Interviewer: The target is a YCII-related domain-containing protein from Actinomycetota, possibly a single domain of it: MAKYVLLYQGGSVPQTPEEGKKVTDAWMAWFGAAGDAILDPGNAFGAESAEGADIPPSRVNGYTIVKADSSDQVEGLLKGHPHLSAGGRIEIHETVDM

The starting binder is a nanobody: QVQLVESGGGLVQAGDSLRLACAASGITLRFFGMGWFRQAPGKEREYIARITASGGTTYYADSVKGRYTISRDNAKNTAYLQMNSLKPEDTANYYCAARVGLIRDTGESGYDYWGQGTQVTVSS

A model of the two together, with the target as the first chain:
């Protein structure tokens, strides 16, 4: 099992309380389906800042951390993910324990 | 059915402490951020405390900072609000609420699951 960091980019923002509730329910359903695979359900990010070299901004707006046996298993876990349904993009980063 | 139930309210004297609990069912709280709100008679609801799903970050309104502590026990599916050094102006109906931390809304509208409230009355 390895840790995978899911980095969220884009995605539509709910415009009404009704849309917000539907999005919340979709996240609740995904959390339930993913279950123990979720190590950290994550948060949206606040303000971005950077130190060091001048590299283009990441444009990442949130994260989740999961465990899985492979990146293919993570992609399977992401079927029907609410961020994808919102038109967003998910970057999948395997952490390596060397 | 998602249900949040507050408890631990009551009548106390100024300077006393109370601990409110928010017990959840139909929802696994470890996936959700939690907030506490209060509403005094004739006033708008005030957002007073917030804790992330992991418990790593907390926030407090200036009106309660230093006197209130939000916490959670995910194994018991419960959030708490410890209230110390209570004042008559803390008299209000106290509500807990839950949100998905990944939904970018910083106010009351970001919370989709709410309790019915518990009354706290502080006499001088």
């Amino acid at each position: 099992m390895a840790k995978y960091v899911l980095l969220y980019q884009g995605g539509s923002v709910p415009q009404t309380p009704e849309e917000g509730k539907k999005v919340t329910d979709a996240w609740m359903a995904w959390f339930g389906a993913a279950g123990d695979a979720i190590l950290d359900p994550g948060n949206a990010f606040g303000a971005e800042s950077a130190e060091g070299a001048d590299i283009p901004p990441s444009r990442v707006n949130g994260y989740t951390i999961v465990k899985a046996d492979s990146s293919d298993q993570v992609e399977g876990l992401l079927k029907g993910h609410p961020h994808l349904s919102a038109g967003g993009r998910i970057e999948i980063h395997e952490t390596v324990d060397m | 059915q998602v249900q949040l139930v507050e408890s631990g309210g009551g009548l106390v004297q100024a300077g006393d402490s109370l601990r409110l609990a928010c017990a959840a069912s139909g929802i696994t709280l470890r996936f959700f951020g939690m907030g506490w709100f209060r509403q005094a008679p004739g006033k708008e609801r005030e957002y007073i405390a917030r804790i992330t799903a992991s418990g790593g970050t907390t926030y407090y309104a200036d009106s309660v900072k230093g006197r209130y502590t939000i916490s959670r026990d995910n194994a018991k599916n419960t959030a708490y609000l410890q209230m110390n050094s209570l004042k008559p102006e803390d008299t209000a109906n106290y509500y807990c609420a839950a949100r998905v931390g990944l939904i970018r809304d910083t106010g009351e509208s970001g919370y989709d699951y709410w309790g019915q409230g518990t009354q706290v009355t502080v006499s001088s």

Where does it sit?

Designer: Against the target helix carrying Thr24, Trp27 and Met28, and the loops and strands beside it. CDR3 makes most of the contacts, with help from CDR1. Numbering is sequential along each chain. All structures and binding outcomes here are computed, and none has been checked by experiment.

Interviewer: With that nanobody as the template, what does Arg30Ser do?

Designer: It gives a far poorer predicted binder. Arg30 in CDR1 hydrogen-bonds to the backbone of target Gly35 and Ile38. Serine is probably too short to reach that loop, though the variant has no reliable pose to inspect.

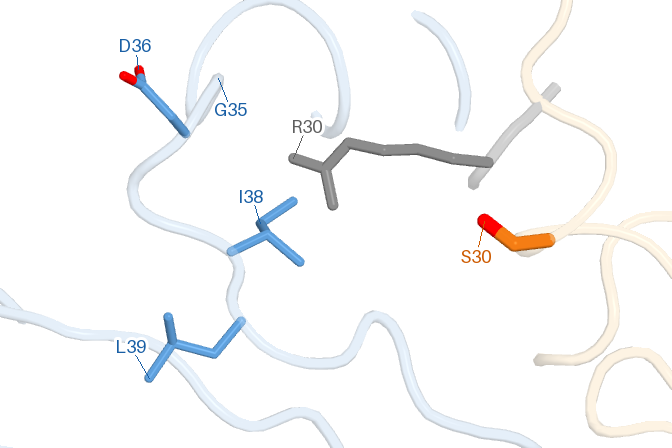
Arg30Ser near target Gly35 and Ile38, with the old side chain gray, the new one orange and target residues blue. Here and below, any dashes link polar atoms that lie close in one sampled model; some don't hold up in repeat predictions, and the text doesn't count them.

Interviewer: What about Arg104Val/Tyr113Phe in CDR3?

Designer: The pair is predicted to be tolerated, with no gain, so the template stays. Arg104 rests against target Ala44 and Asn61, whereas valine only grazes Ala44. Phenylalanine keeps the tyrosine's contacts with target Thr24 and Met28, but loses Lys21 and, lacking a hydroxyl, the hydrogen bond to Asp25. Binder Val2, Val100 and Ile103 also lose some helix packing. The contacts don't explain why this costs nothing overall.

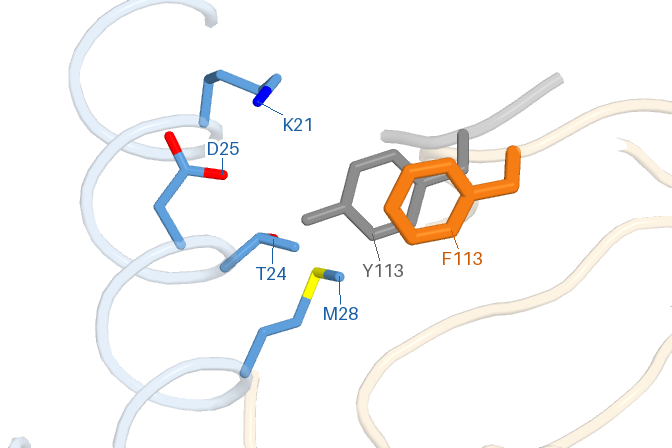
Tyr113Phe beside target Lys21, Thr24, Asp25 and Met28.

Interviewer: And Arg104Leu?

Designer: It underperforms in silico. Leucine keeps target Ala44 and exchanges Asn61 for Val13. Losing arginine's polar tip may matter, but the tolerated valine variant lacks it too, so the cause is uncertain.

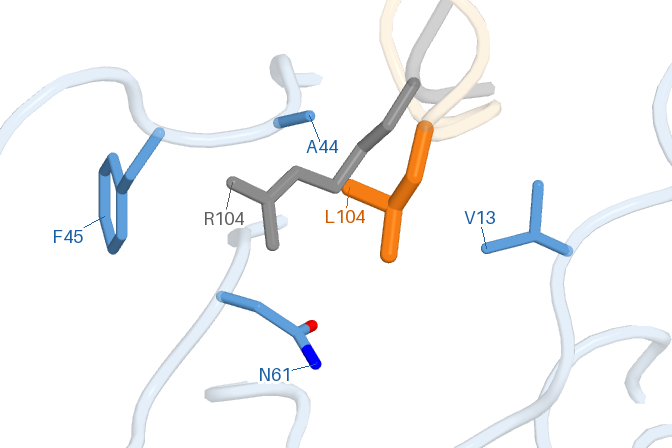
Arg104Leu with target Val13, Ala44 and Asn61.

Interviewer: How does Gly26Arg/Leu102Phe fare?

Designer: It is predicted to be severely damaging. Gly26 in CDR1 only brushes target Met28, while Leu102 in CDR3 fits among target Tyr8, Trp27, Gly42, Asn43 and Gly62. The variant cannot be placed with confidence. A ring may crowd that pocket, but this pair cannot separate the two edits.

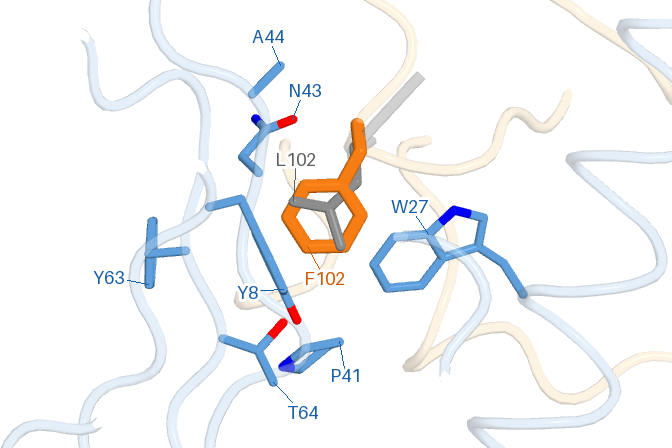
Leu102Phe among target Tyr8, Trp27 and Asn43.

Interviewer: What happens with Arg30Ile/Val100Ile?

Designer: That is a poorer predicted binder, and its pose is uncertain. Isoleucine's side chain cannot make Arg30's hydrogen bonds, and at CDR3 position 100 it adds bulk where valine already meets target Thr24, Trp27 and Phe31. Either edit could be responsible.

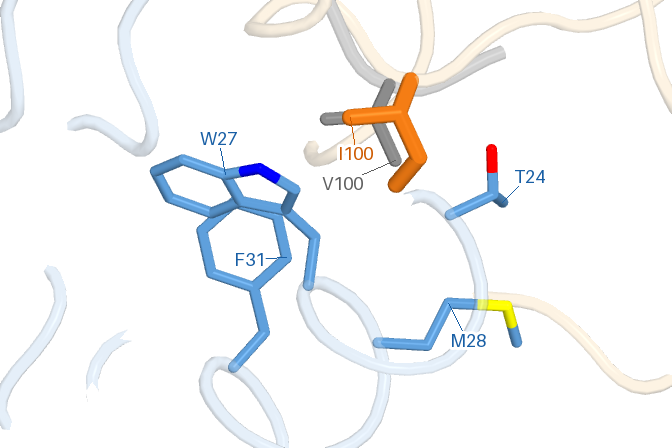
Val100Ile against target Thr24, Trp27 and Phe31.

Interviewer: And Thr52Asn, in CDR2?

Designer: It outperforms the template in silico and takes its place. Both small polar side chains just skim target Asn43, and binder Ile103 loses its packing against target Trp27, so the contacts offer no clear reason for the gain.

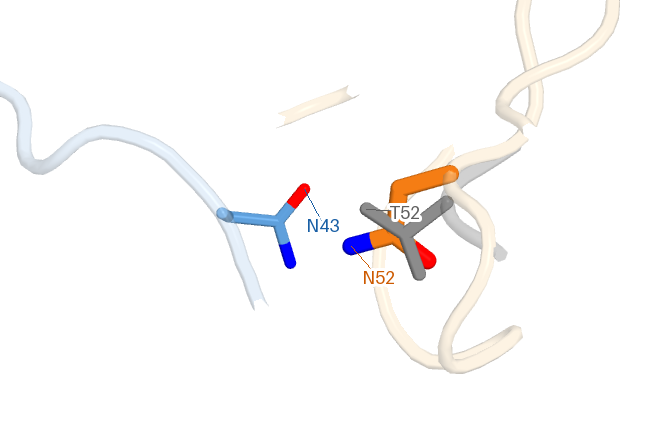
Thr52Asn next to target Asn43.

Interviewer: What does Leu102Ser/Tyr113His do?

Designer: It underperforms badly in silico, with no dependable pose. Serine could leave much of leucine's pocket empty, and histidine may not reproduce tyrosine's helix packing or its bond to target Asp25. Their shares of the loss are unknown.

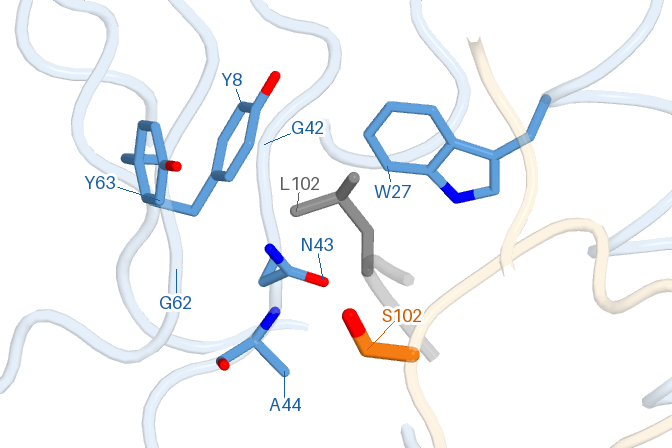
Leu102Ser, laid onto the earlier design's pose, among target Tyr8, Trp27, Gly42 and Asn43.

Interviewer: How about Asp105Thr?

Designer: This edit is predicted to be advantageous, and it joins the template. Asp105 in CDR3 has no consistent target contact, while threonine lightly touches target Val13 and Pro14. Binder Ile103 now packs against target Pro14 and Trp27, and binder Asn52 against target Asn43. Removing a charge beside a nonpolar patch may help the loop settle.

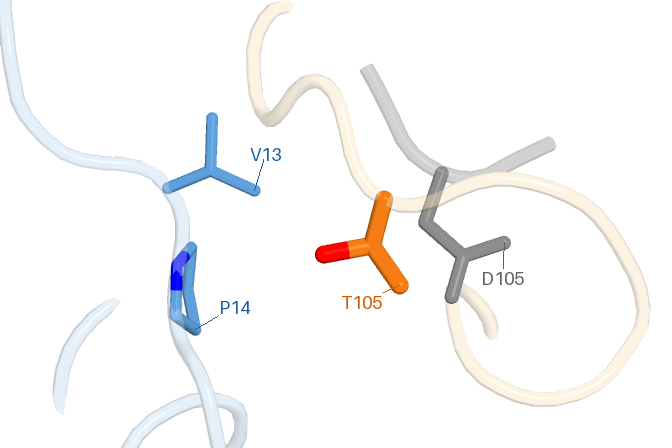
Asp105Thr near target Val13 and Pro14.

Interviewer: And Arg104Gln?

Designer: The result is a poorer predicted binder. In the current template, Arg104 hydrogen-bonds to the backbone of target Gly10 and Gly11 and lies against Val13, Ala44 and Asn61. Glutamine retains only Ala44, suggesting that polarity alone cannot replace arginine's reach.

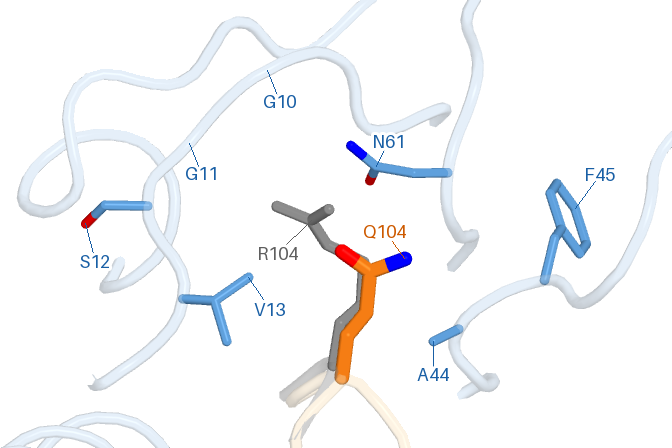
Arg104Gln with target Gly10, Gly11, Val13, Ala44 and Asn61.

Interviewer: What comes of Gly26Phe/Thr105Phe?

Designer: Together they are predicted to be damaging. Phe26 merely brushes target Met28, as glycine does. Phe105 packs against target Pro14 and Gly20, a fuller contact than threonine makes, while binder Asn52 loosens from target Asn43. Added packing evidently doesn't guarantee a gain, though neither edit can be blamed alone.

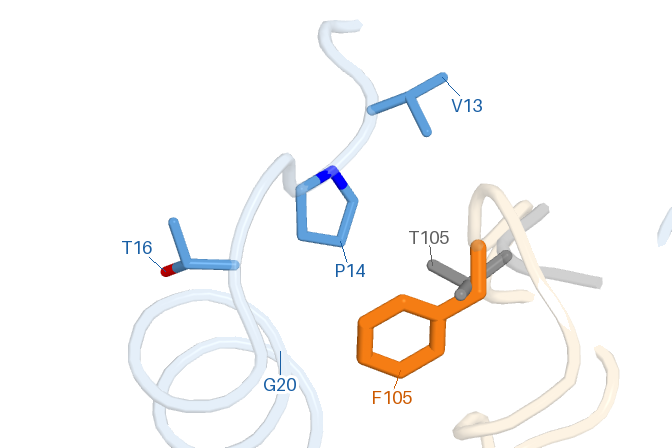
Thr105Phe beside target Val13, Pro14 and Gly20.

Interviewer: And Gly101Gln/Leu102Phe?

Designer: This is a much poorer predicted binder, without a trustworthy pose. Gly101 in CDR3 makes a backbone-to-backbone hydrogen bond with target Ala44. A side chain there might hinder that close approach, and phenylalanine again might overfill the neighbouring pocket.

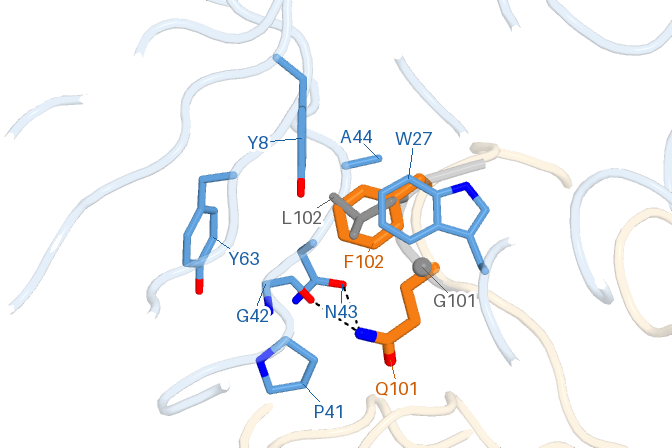
Gly101Gln/Leu102Phe among target Tyr8, Trp27, Asn43 and Ala44.

Interviewer: What about Tyr113Arg?

Designer: In silico, it underperforms. Arginine forms a salt bridge with target Asp25 but gives up tyrosine's packing against Lys21, Thr24 and Met28, and binder Asn52 loses its packing too. The charge pair apparently cannot make up for a ring lying along the helix.

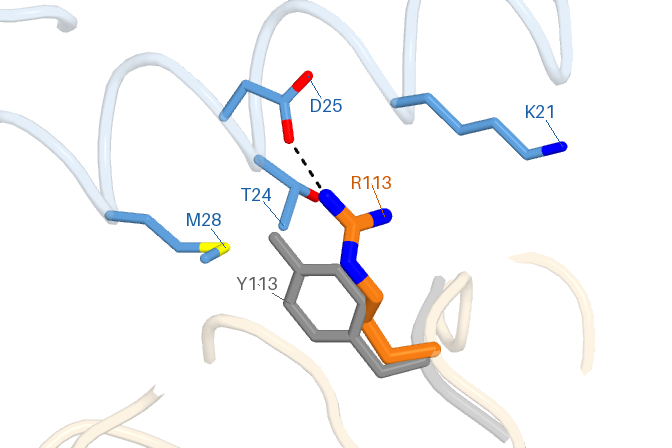
Tyr113Arg with target Lys21, Thr24, Asp25 and Met28.

Interviewer: How does Phe32Ile/Leu102Tyr do?

Designer: It is predicted to be highly damaging, and its placement is unresolved. Binder Phe32 in CDR1 covers target Met28 and Phe31, which isoleucine may do less well. Tyrosine meanwhile brings a large ring to leucine's pocket. Both could contribute.

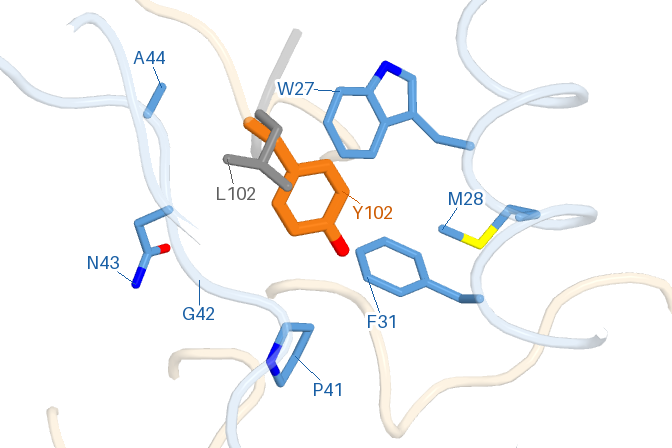
Leu102Tyr near target Trp27, Gly42 and Asn43.

Interviewer: And Leu102Phe by itself?

Designer: Alone, it makes a far poorer predicted binder. Leucine's fit against target Tyr8, Trp27, Gly42 and Asn43 gives way to no convincing pose, which suggests the rigid ring is too bulky. This edit could account for both earlier losses involving it, leaving Gly26Arg and Gly101Gln unjudged.

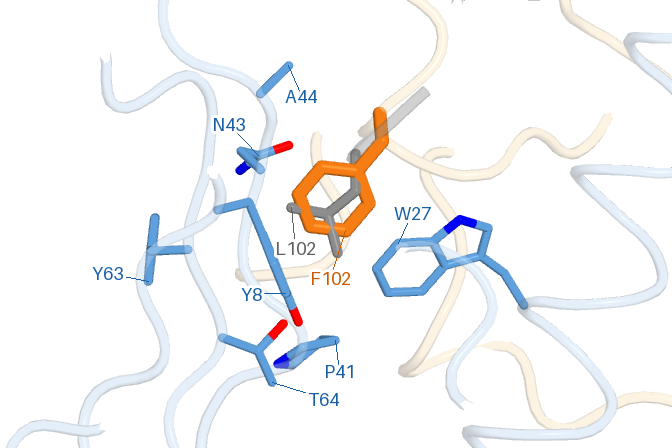
Leu102Phe with target Tyr8, Trp27, Asn43 and Tyr63.

Interviewer: What does Arg104Ile do?

Designer: It underperforms by a wide margin in silico. Isoleucine keeps target Ala44 but loses Val13, Asn61 and the bonds to Gly10 and Gly11. Binder Asn52 also loses its packing. Those hydrogen bonds are absent from the starting design, which may be why the similar valine is tolerated there, alongside Tyr113Phe.

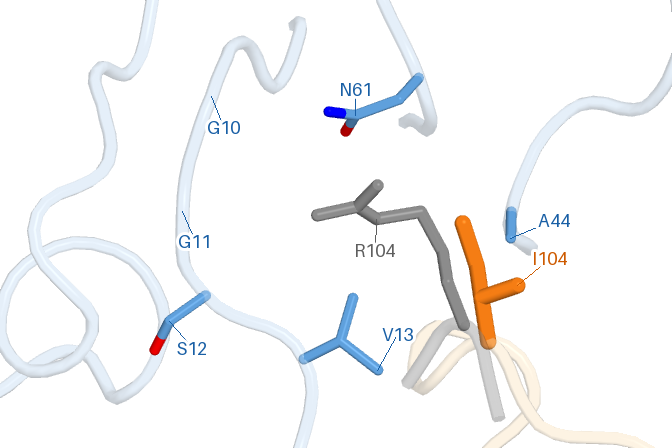
Arg104Ile near target Gly10, Gly11, Val13, Ala44 and Asn61.

Interviewer: And Thr105Lys?

Designer: It is predicted to be neutral, so threonine stays. Lysine keeps the light touch on target Val13 and Pro14 and also grazes Thr16. Binder Asn52 and Arg104 lose packing against target Asn43 and Ala44, respectively. Position 105 seems peripheral enough to accommodate a flexible side chain.

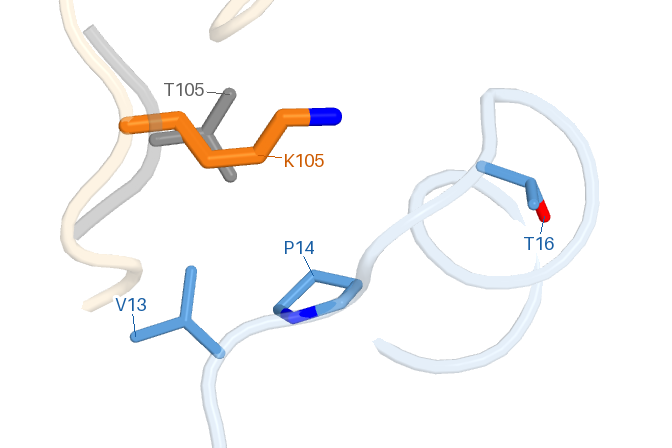
Thr105Lys beside target Val13, Pro14 and Thr16.

Interviewer: How about Ile103Met?

Designer: That edit is predicted to be damaging. Ile103 in CDR3 contacts target Pro14, Val23, Thr24 and Trp27. Methionine keeps the first two and adds Gly20, but leaves Thr24 and Trp27, while binder Asn52 and Arg104 shed some packing. The compact, branched side chain probably suits this helix face better.

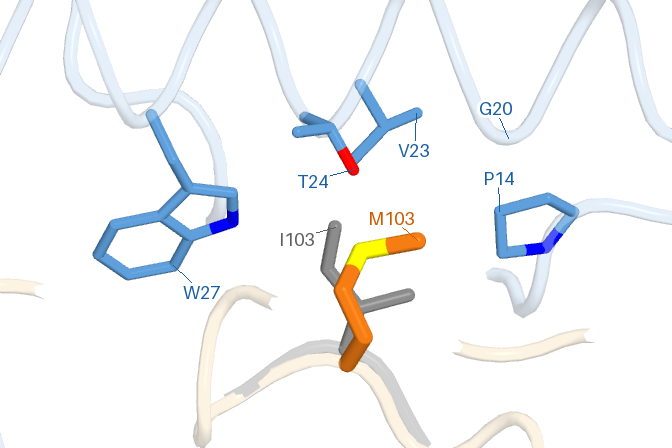
Ile103Met among target Pro14, Gly20, Val23, Thr24 and Trp27.

Interviewer: What happens with Leu102Asn/Asp112Ser?

Designer: It is a better predicted binder and becomes the template. Asn102 keeps leucine's packing against target Tyr8, Trp27 and Asn43, loses Gly42, and adds hydrogen bonds to the backbone of Pro41, Ala44 and Tyr63. Being close to leucine in size, it plausibly fills the pocket while satisfying its polar groups.

Ser112, also in CDR3, keeps aspartate's contacts with target Lys21 and Thr24, including the Thr24 hydrogen bond, and adds a bond to the Gly20 backbone. Binder Asn52 loses its packing. Both edits gain bonds, so neither can take sole credit.

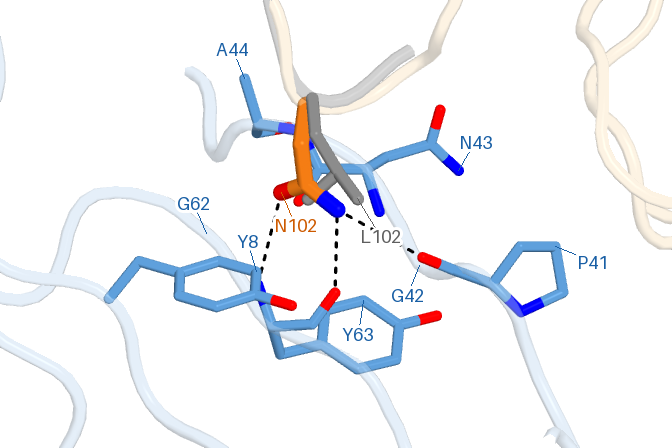
Leu102Asn among target Tyr8, Pro41, Asn43, Ala44 and Tyr63.

Interviewer: And Asn52Tyr?

Designer: It performs about the same in silico and is not kept. Tyrosine, like asparagine, only skims target Asn43, so the larger ring seems to find nothing more to hold.

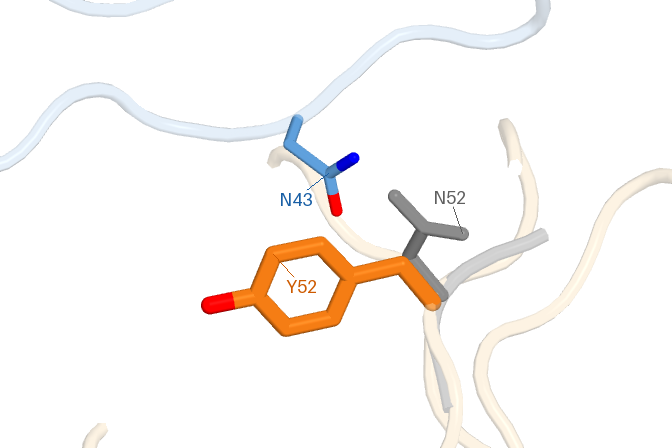
Asn52Tyr next to target Asn43.

Interviewer: Which design is best overall?

Designer: The one carrying Thr52Asn/Leu102Asn/Asp105Thr/Asp112Ser. It is a far better predicted binder than the start, with a confidently modelled interface: QVQLVESGGGLVQAGDSLRLACAASGITLRFFGMGWFRQAPGKEREYIARINASGGTTYYADSVKGRYTISRDNAKNTAYLQMNSLKPEDTANYYCAARVGNIRTTGESGYSYWGQGTQVTVSS

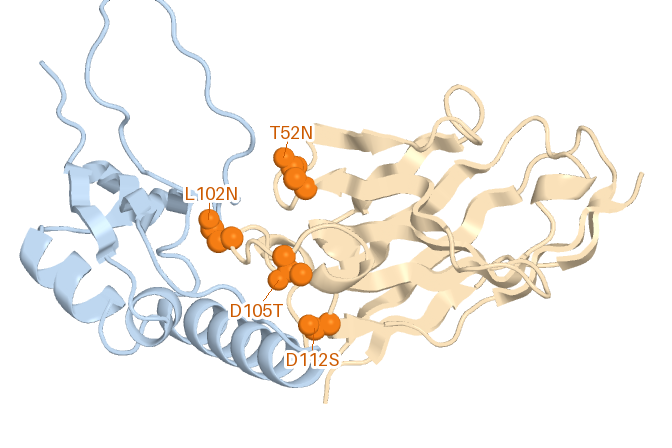
The whole final complex, with the target pale blue, the binder pale orange and the side chains that differ from the start as orange spheres.

Interviewer: So what does this target want from a binder?

Designer: The predictions favor a CDR3 that combines close packing with hydrogen bonds to the target's backbone. That means a medium-sized residue at binder position 102, with asparagine paired with Ser112 doing best, a branched Ile103 against the helix, and a long Arg104 reaching target Gly10 and Gly11. At 113 they favor a tyrosine-like ring along the helix.

The best design also keeps binder Arg30 and Gly101 for backbone hydrogen bonds, and binder Phe31, Phe32 and Val100 for nonpolar packing, though of these only Arg30 is edited alone. At the edges, asparagine or tyrosine serves at 52, and threonine or lysine at 105.

The predictions argue against aromatic bulk at 102, serine at 30, methionine at 103, shortening Arg104 once it reaches the target's backbone, and trading the ring at 113 for a salt bridge.